Researcher: How does a binder grip a surface where acidic side chains, which prefer water, lie among hydrophobic ones and exposed backbone? That is the problem at this site, formed mostly by loops, on an amino acid-binding protein from Clostridia.

The target is: MNIKVLKDRYSICRLESEDMVPLWVDTKNFISITRTEDELSIVCIDKNIPNEIKSEKGWRVLKVEGPLDFSLIGILSEISGILAKEKISIFVVSTFDTDYILVKEENFEKSIKVLSDNNINII

The starting nanobody is: QVQLVESGGGLVQPGGSLRLSCAASGFTYDAYEDTWVRQAPGKGPEWIATIMGRGKLVYADSTKGRFTISRDNAKNTLYLQMTSLKPEDTALYYCAREAQDPETGEETLYRGPGTQVTVSS

Computed backbone of the complex, before any changes:
Amino acid sequence: MNIKVLKDRYSICRLESEDMVPLWVDTKNFISITRTEDELSIVCIDKNIPNEIKSEKGWRVLKVEGPLDFSLIGILSEISGILAKEKISIFVVSTFDTDYILVKEENFEKSIKVLSDNNINII
Amino acid sequence: QVQLVESGGGLVQPGGSLRLSCAASGFTYDAYEDTWVRQAPGKGPEWIATIMGRGKLVYADSTKGRFTISRDNAKNTLYLQMTSLKPEDTALYYCAREAQDPETGEETLYRGPGTQVTVSS
Repeated sequence: MNIKVLKDRYSICRLESEDMVPLWVDTKNFISITRTEDELSIVCIDKNIPNEIKSEKGWRVLKVEGPLDFSLIGILSEISGILAKEKISIFVVSTFDTDYILVKEENFEKSIKVLSDNNINII
Repeated sequence: QVQLVESGGGLVQPGGSLRLSCAASGFTYDAYEDTWVRQAPGKGPEWIATIMGRGKLVYADSTKGRFTISRDNAKNTLYLQMTSLKPEDTALYYCAREAQDPETGEETLYRGPGTQVTVSS
């Protein structure tokens, strides 16, 4: 199992469910937009995010990459379990192809070490 | 036919002020996000300020405190009040409007041709 570290820093923005996706949001890099009846949640590169917007800054993104084992059940559970043993909080975005796991910058080096110690290749 | 047309640009001395206008016409929805963007020669577009769809005003750090965005809905006009202008504010300034279809939720982006602002002694 390979994990690719995205080079940029990311933020998680909380907007109101009725808001349009703002033009200041970067759409040319990794992005996740989730609308529920309660909120509009946007994960985006930490660029041009106004201070007036409720956001959690300082996230690093770990992308799960191939070759994928066809026992796809439990890939996220394995990674999250390893990190949970070290009390590392995560934020997860699942896509059609894979999972993106966000960790706070302060936990990044520890996350990489513990994943490597558990035979996960960091690329 | 929807249209955005900017005006109010020109030559101004450092420390001066300008008020840009963006006249909107032909829009049939009432949910908009309005934005000012500038582009200096040889540079990429730089976001300046936005009136979000529910009316919240947000500003880029580079111009915060000097530039003020506002909108007059009765006149269908977006404004950018610029003060304490500096030579680095020289750019083409244009407005952009994102309009949301109330039935489908589809968002469409419209842009004006821009108005030139030149700050020079």

Modeller: All structures and effects on binding here are computed predictions, not laboratory measurements. Numbering runs sequentially along each chain, without an antibody scheme.

Researcher: What does E98R, in the binder's CDR3, do to the starting design?

Modeller: The modelled interface deteriorates sharply. Glu98 rests against the target's Met20, whereas the arginine candidate cannot be placed reliably, so its contacts are unknown. A longer, positive side chain may fit poorly there. The starting design remains the incumbent, the best so far.

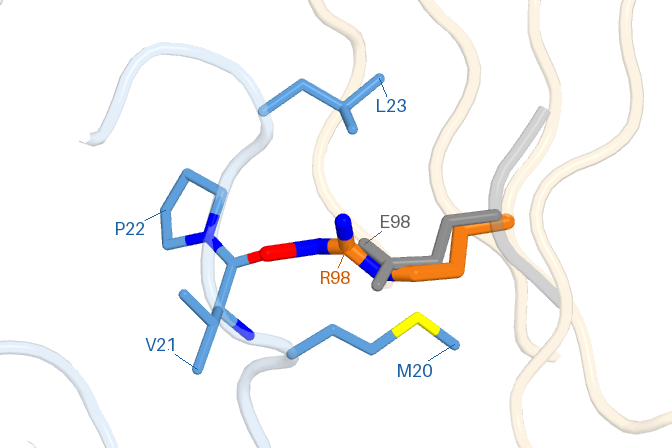
E98R beside target residues Met20 to Leu23, with the old side chain gray, the new one orange and the target's residues blue. Throughout, dashed lines are the polar contacts of just the one model drawn; some don't hold up in repeat predictions, and the text doesn't count them.

Researcher: And V58F, in CDR2?

Modeller: It makes the modelled interface deteriorate severely, so valine stays. Val58 nestles against the target's Pro50 and Ile53, and phenylalanine leaves no trustworthy arrangement. Both are hydrophobic, which suggests that the trouble is size or shape.

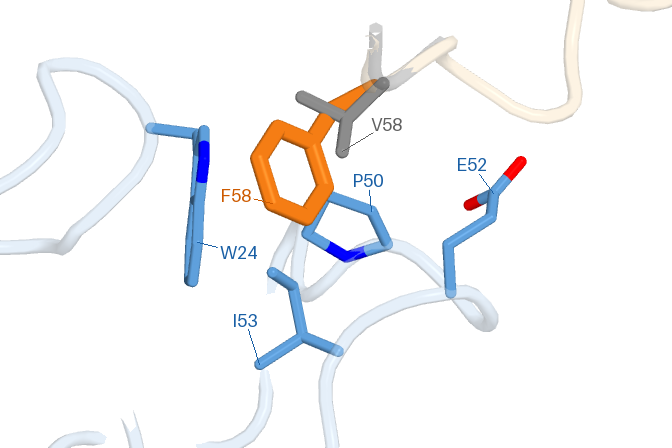
V58F laid onto the incumbent's pose, near target residues Trp24, Pro50, Glu52 and Ile53.

Researcher: How does E107Y, in CDR3, fare?

Modeller: The modelled interface deteriorates greatly, and the change is dropped. Glu107 touches the target's Met20 and forms a salt bridge with its Arg35. The tyrosine candidate has no dependable placement, plausibly because a neutral ring cannot replace that charge pairing.

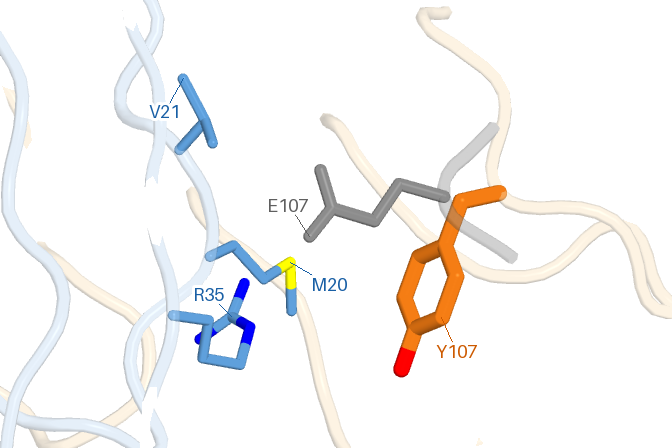
E107Y with target residues Met20, Val21 and Arg35.

Researcher: What about R54S, in CDR2?

Modeller: The modelled interface improves, and this candidate becomes the incumbent. Arg54 forms salt bridges with the target's Glu16 and Glu18. Serine gives those up, still touches Glu16, and hydrogen-bonds to the target's Asp19 through both side chain and backbone. A small polar residue may let the loop sit closer, outweighing the lost charge pairs.

Elsewhere, the binder's Glu33 leaves the target's Pro22 and Leu23 to lie against Met20 and bond to its backbone, which brings it near the negative Asp19. The binder's Lys56 also stops packing against the target's Glu52.

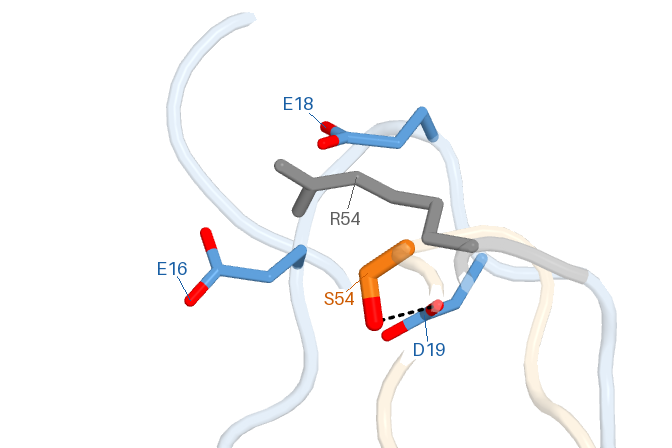
R54S with target residues Glu16, Glu18 and Asp19.

Researcher: With Ser54 in place, what follows from E33Q, in CDR1?

Modeller: The modelled interface improves again, so Gln33 joins Ser54 in the incumbent. Glutamine keeps the contact with the target's Met20 and the hydrogen bond to its backbone, without putting a negative charge beside Asp19. Since the shape hardly changes, relief of that repulsion is the likely reason. Meanwhile the binder's Met52 shifts from the target's Ile53 to Pro22, and Ser54 gains contact with the target's Glu18.

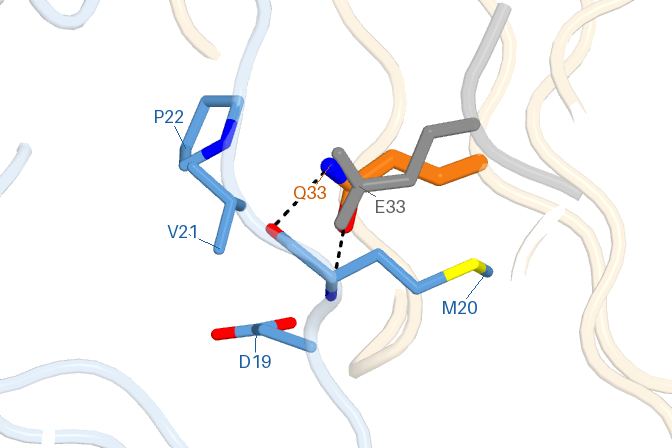
E33Q with target residues Asp19 to Pro22.

Researcher: Does L57D, in CDR2, make a difference?

Modeller: The modelled interface is essentially unchanged. Leucine and aspartate alike only graze the target's Glu52, probably too lightly for the new charge to matter. The incumbent keeps Leu57.

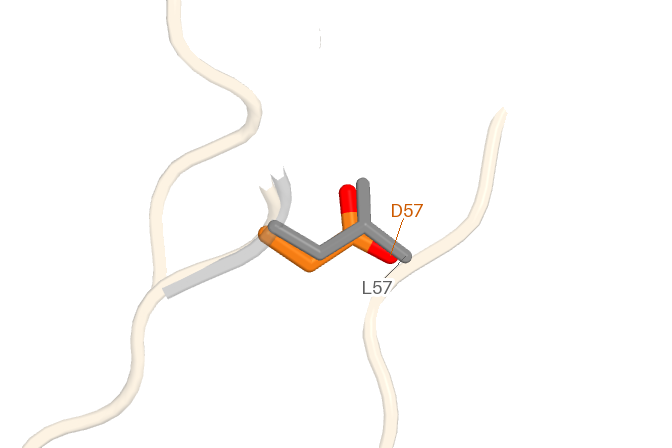
L57D, with no target residue close enough to be drawn.

Researcher: What happens with M52K, in the same loop?

Modeller: With lysine the modelled interface deteriorates steeply, and methionine is retained. Met52 lies against the target's Asp19 and Pro22, while the candidate finds no convincing position. A positive charge looks attractive near aspartate, but partly burying it may cost more than the pairing returns.

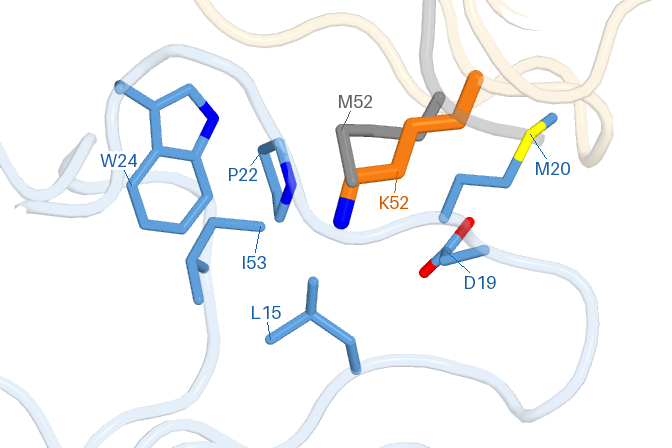
M52K laid onto the incumbent's pose, among target residues including Leu15, Asp19 and Pro22.

Researcher: And Q33Y, back in CDR1?

Modeller: The modelled interface deteriorates by a wide margin. Gln33 fits against the target's Met20 and bonds to its backbone, but tyrosine yields no reliable complex. Its hydroxyl can form hydrogen bonds, yet the rigid ring probably cannot put it where the amide sits. Gln33 stays.

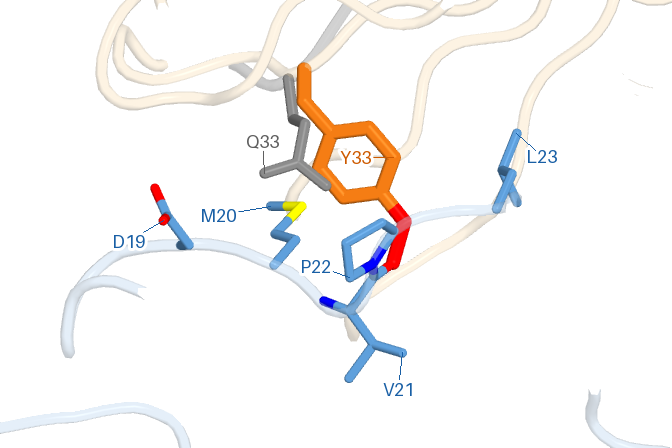
Q33Y with target residues Asp19 to Leu23.

Researcher: What does A96V do, at the base of CDR3?

Modeller: It leaves the modelled interface about level. Alanine scarcely reaches the target's Leu23. Valine packs against it, but the binder's Glu98 and Leu109 lose their own contact with that leucine. The gain and losses seem to cancel, and Ala96 remains.

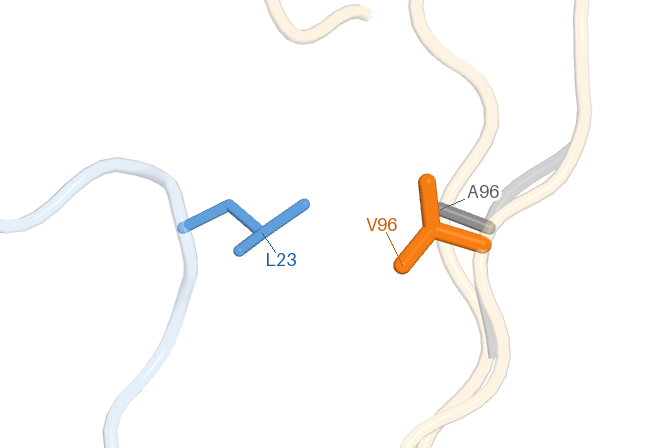
A96V with the target's Leu23.

Researcher: How about Q100N, further along CDR3?

Modeller: The modelled interface holds steady. In the incumbent, Gln100 only brushes the target's Met20 and Arg35, and the shorter asparagine brushes Met20 alone. There is apparently little to lose, and the change is not carried forward.

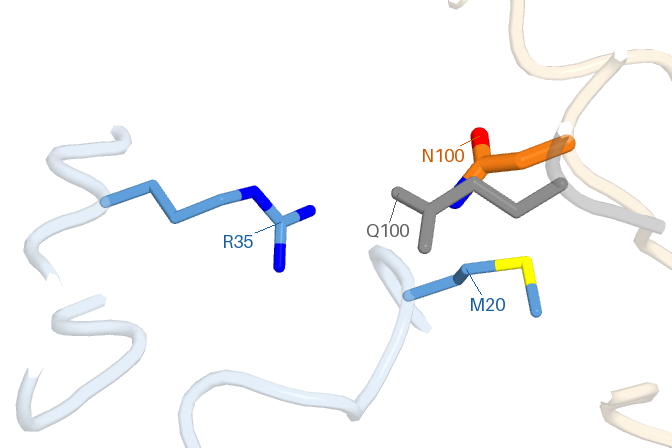
Q100N with target residues Met20 and Arg35.

Researcher: What comes of G53F, in CDR2?

Modeller: There is no appreciable shift in the modelled interface, so glycine stays. The backbone of Gly53 hydrogen-bonds to the target's Asp19, whereas phenylalanine instead leans on its Glu18 and Met20. This looks like an even trade of a polar bond for packing.

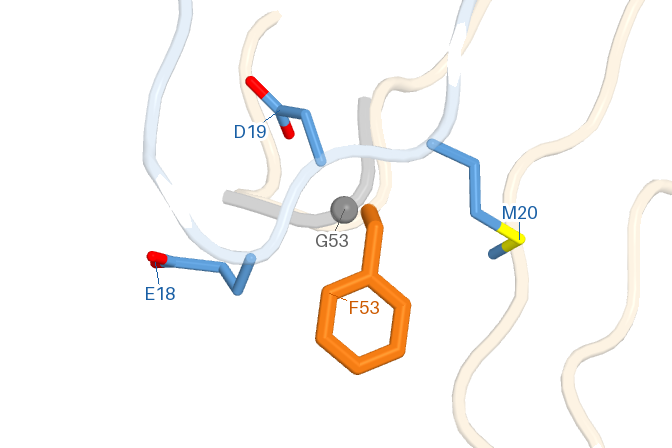
G53F with target residues Glu18, Asp19 and Met20.

Researcher: And Q33F, in CDR1?

Modeller: The modelled interface deteriorates drastically, and the incumbent stands. Phenylalanine's side chain cannot reproduce glutamine's hydrogen bond to the backbone of the target's Met20, and the candidate has no credible placement. Taken with tyrosine, this suggests that an aromatic ring is unsuitable here, with or without a hydroxyl.

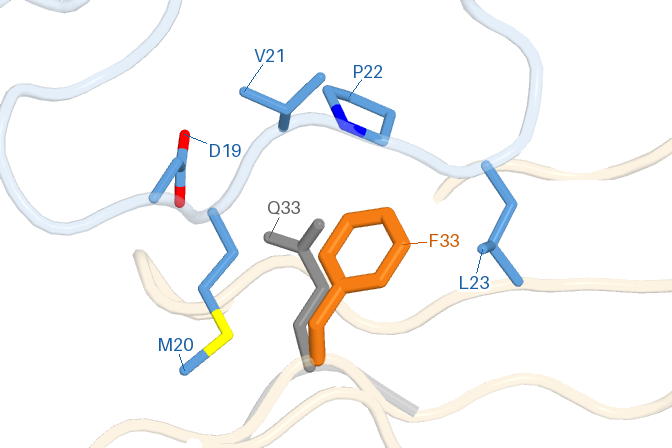
Q33F with target residues Asp19 to Leu23.

Researcher: How does M52R, in CDR2, compare with the incumbent?

Modeller: Here too the modelled interface deteriorates heavily. Methionine's packing against the target's Asp19 and Pro22 gives way to an arrangement too uncertain to read. As lysine behaves similarly, the position appears to favor an uncharged, hydrophobic chain over a positive one. Met52 is kept.

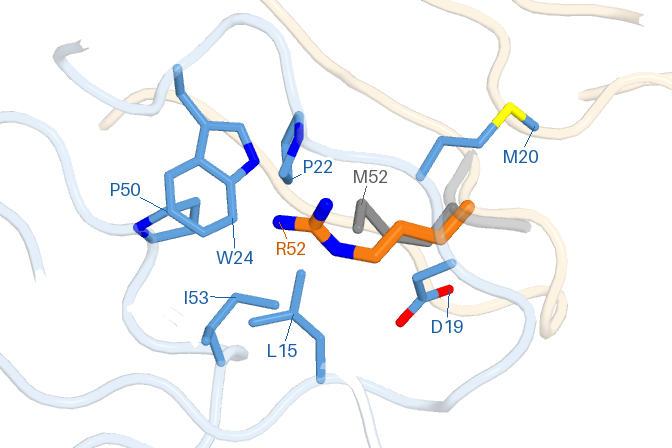
M52R laid onto the incumbent's pose, among target residues including Leu15, Asp19 and Pro22.

Researcher: What is the effect of E98Q, in CDR3?

Modeller: Glutamine improves the modelled interface, and the incumbent now carries Gln33, Ser54 and Gln98. Like the glutamate it replaces, Gln98 lies against the target's Met20 and Leu23, but it adds a hydrogen bond to the backbone of Val21. An amide can donate to a backbone carbonyl, as a charged carboxylate cannot, and is easier to bury among hydrophobic residues. Either property could explain the gain.

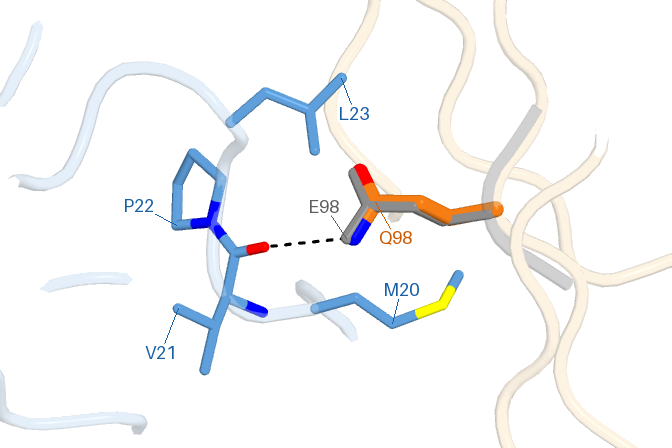
E98Q with target residues Met20 to Leu23.

Researcher: From there, what does Q98Y do?

Modeller: The modelled interface deteriorates markedly, so Gln98 stays. Tyrosine still touches the target's Met20, but loses both the Leu23 contact and the bond to Val21. Like arginine, it may be too large to settle into this space.

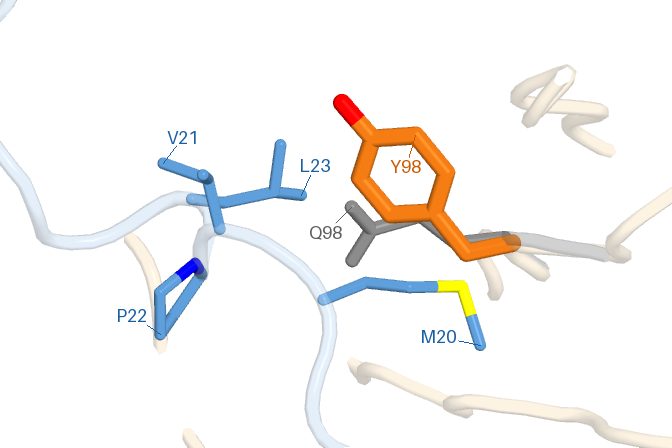
Q98Y with target residues Met20 to Leu23.

Researcher: What about Y59D, in CDR2?

Modeller: The modelled interface comes out much the same. Tyr59 skims the target's Pro50 and Glu52, and aspartate puts a like charge near that glutamate. The contacts do not explain why this carries no clear penalty. The incumbent retains tyrosine.

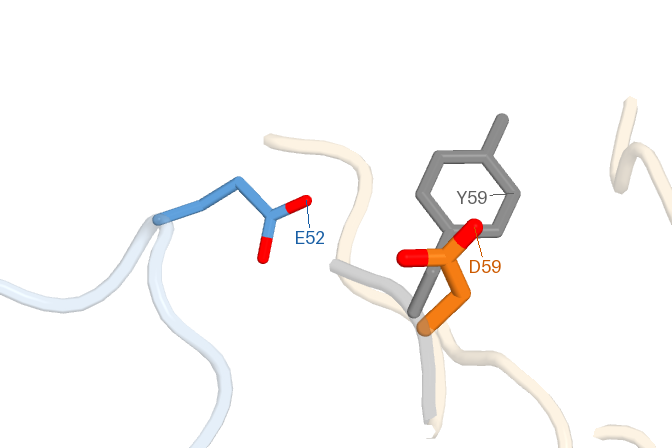
Y59D with the target's Glu52.

Researcher: And A99V, in CDR3?

Modeller: The modelled interface neither improves nor deteriorates noticeably. Either residue makes only glancing contact with the target's Met20, and the binder's Ser54 loses its packing against the target's Glu18 at no evident cost. Ala99 stays.

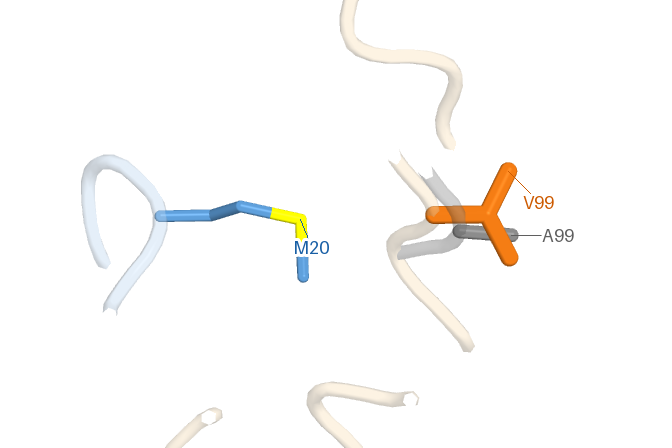
A99V with the target's Met20.

Researcher: How does Q98V, next door, turn out?

Modeller: The modelled interface deteriorates, though less than with tyrosine, and glutamine is kept. Valine touches the target's Met20 but loses Leu23 and the bond to Val21, presumably because it is short and has no polar group. The binder's Gln33 switches its hydrogen bond from the backbone of Met20 to that of Val21, which apparently does not compensate.

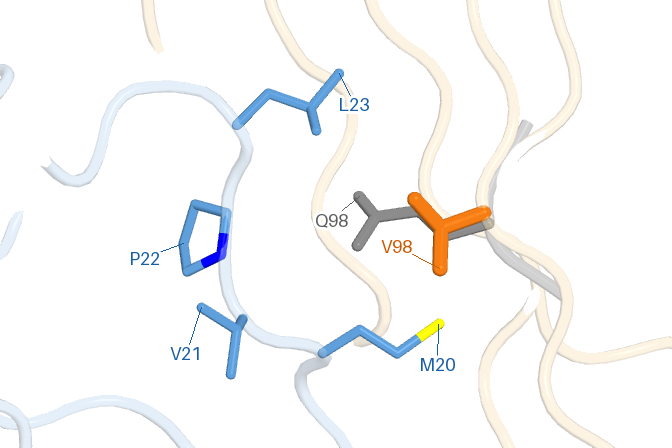
Q98V with target residues Met20 to Leu23.

Researcher: Which candidate ranks highest overall?

Modeller: The one combining R54S, E33Q and E98Q. Its modelled interface improves greatly on the start and is predicted with confidence.

Its sequence is: QVQLVESGGGLVQPGGSLRLSCAASGFTYDAYQDTWVRQAPGKGPEWIATIMGSGKLVYADSTKGRFTISRDNAKNTLYLQMTSLKPEDTALYYCARQAQDPETGEETLYRGPGTQVTVSS

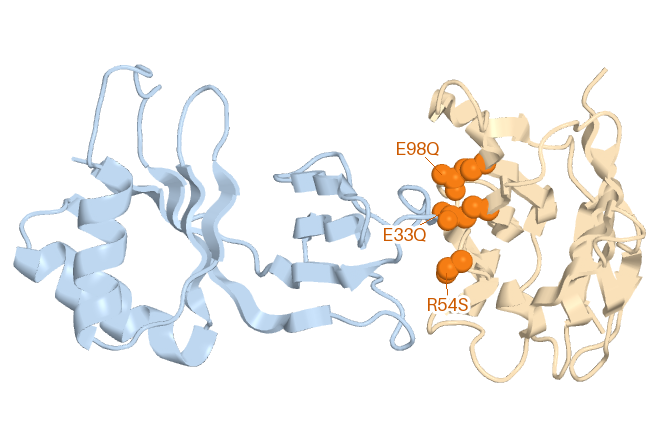
The whole final complex, with the target pale blue, the binder pale orange and the side chains from E33Q, R54S and E98Q as orange spheres.

Researcher: So what does this target want from a binder?

Modeller: Along the target's loop from Glu16 to Trp24, the predictions favor neutral hydrogen-bonding side chains: a small serine at binder position 54 for Asp19, and glutamines at 33 and 98 for the backbone of Met20 and Val21.

Packing surrounds those bonds. The binder's flexible Met52 meets the target's Leu15, Asp19 and Pro22, and its compact Val58 meets Pro50 and Ile53. The binder's Thr35 and Leu109 cover the target's Leu23, and its framework Trp47 covers Trp24 and Pro50, though no candidate varies those positions. Charges have specific partners, with the binder's Glu107 pairing with the target's Arg35 and its untested Lys64 with Glu52.

The predictions disfavor aromatic rings at binder positions 33, 58, 98 and 107, positive residues at 52 and 98, and a short hydrophobic residue at 98. The changes tried at 53, 57, 59, 96, 99 and 100 matter little. Acidic as the site is, the predictions favor well-fitted neutral groups over added positive charge.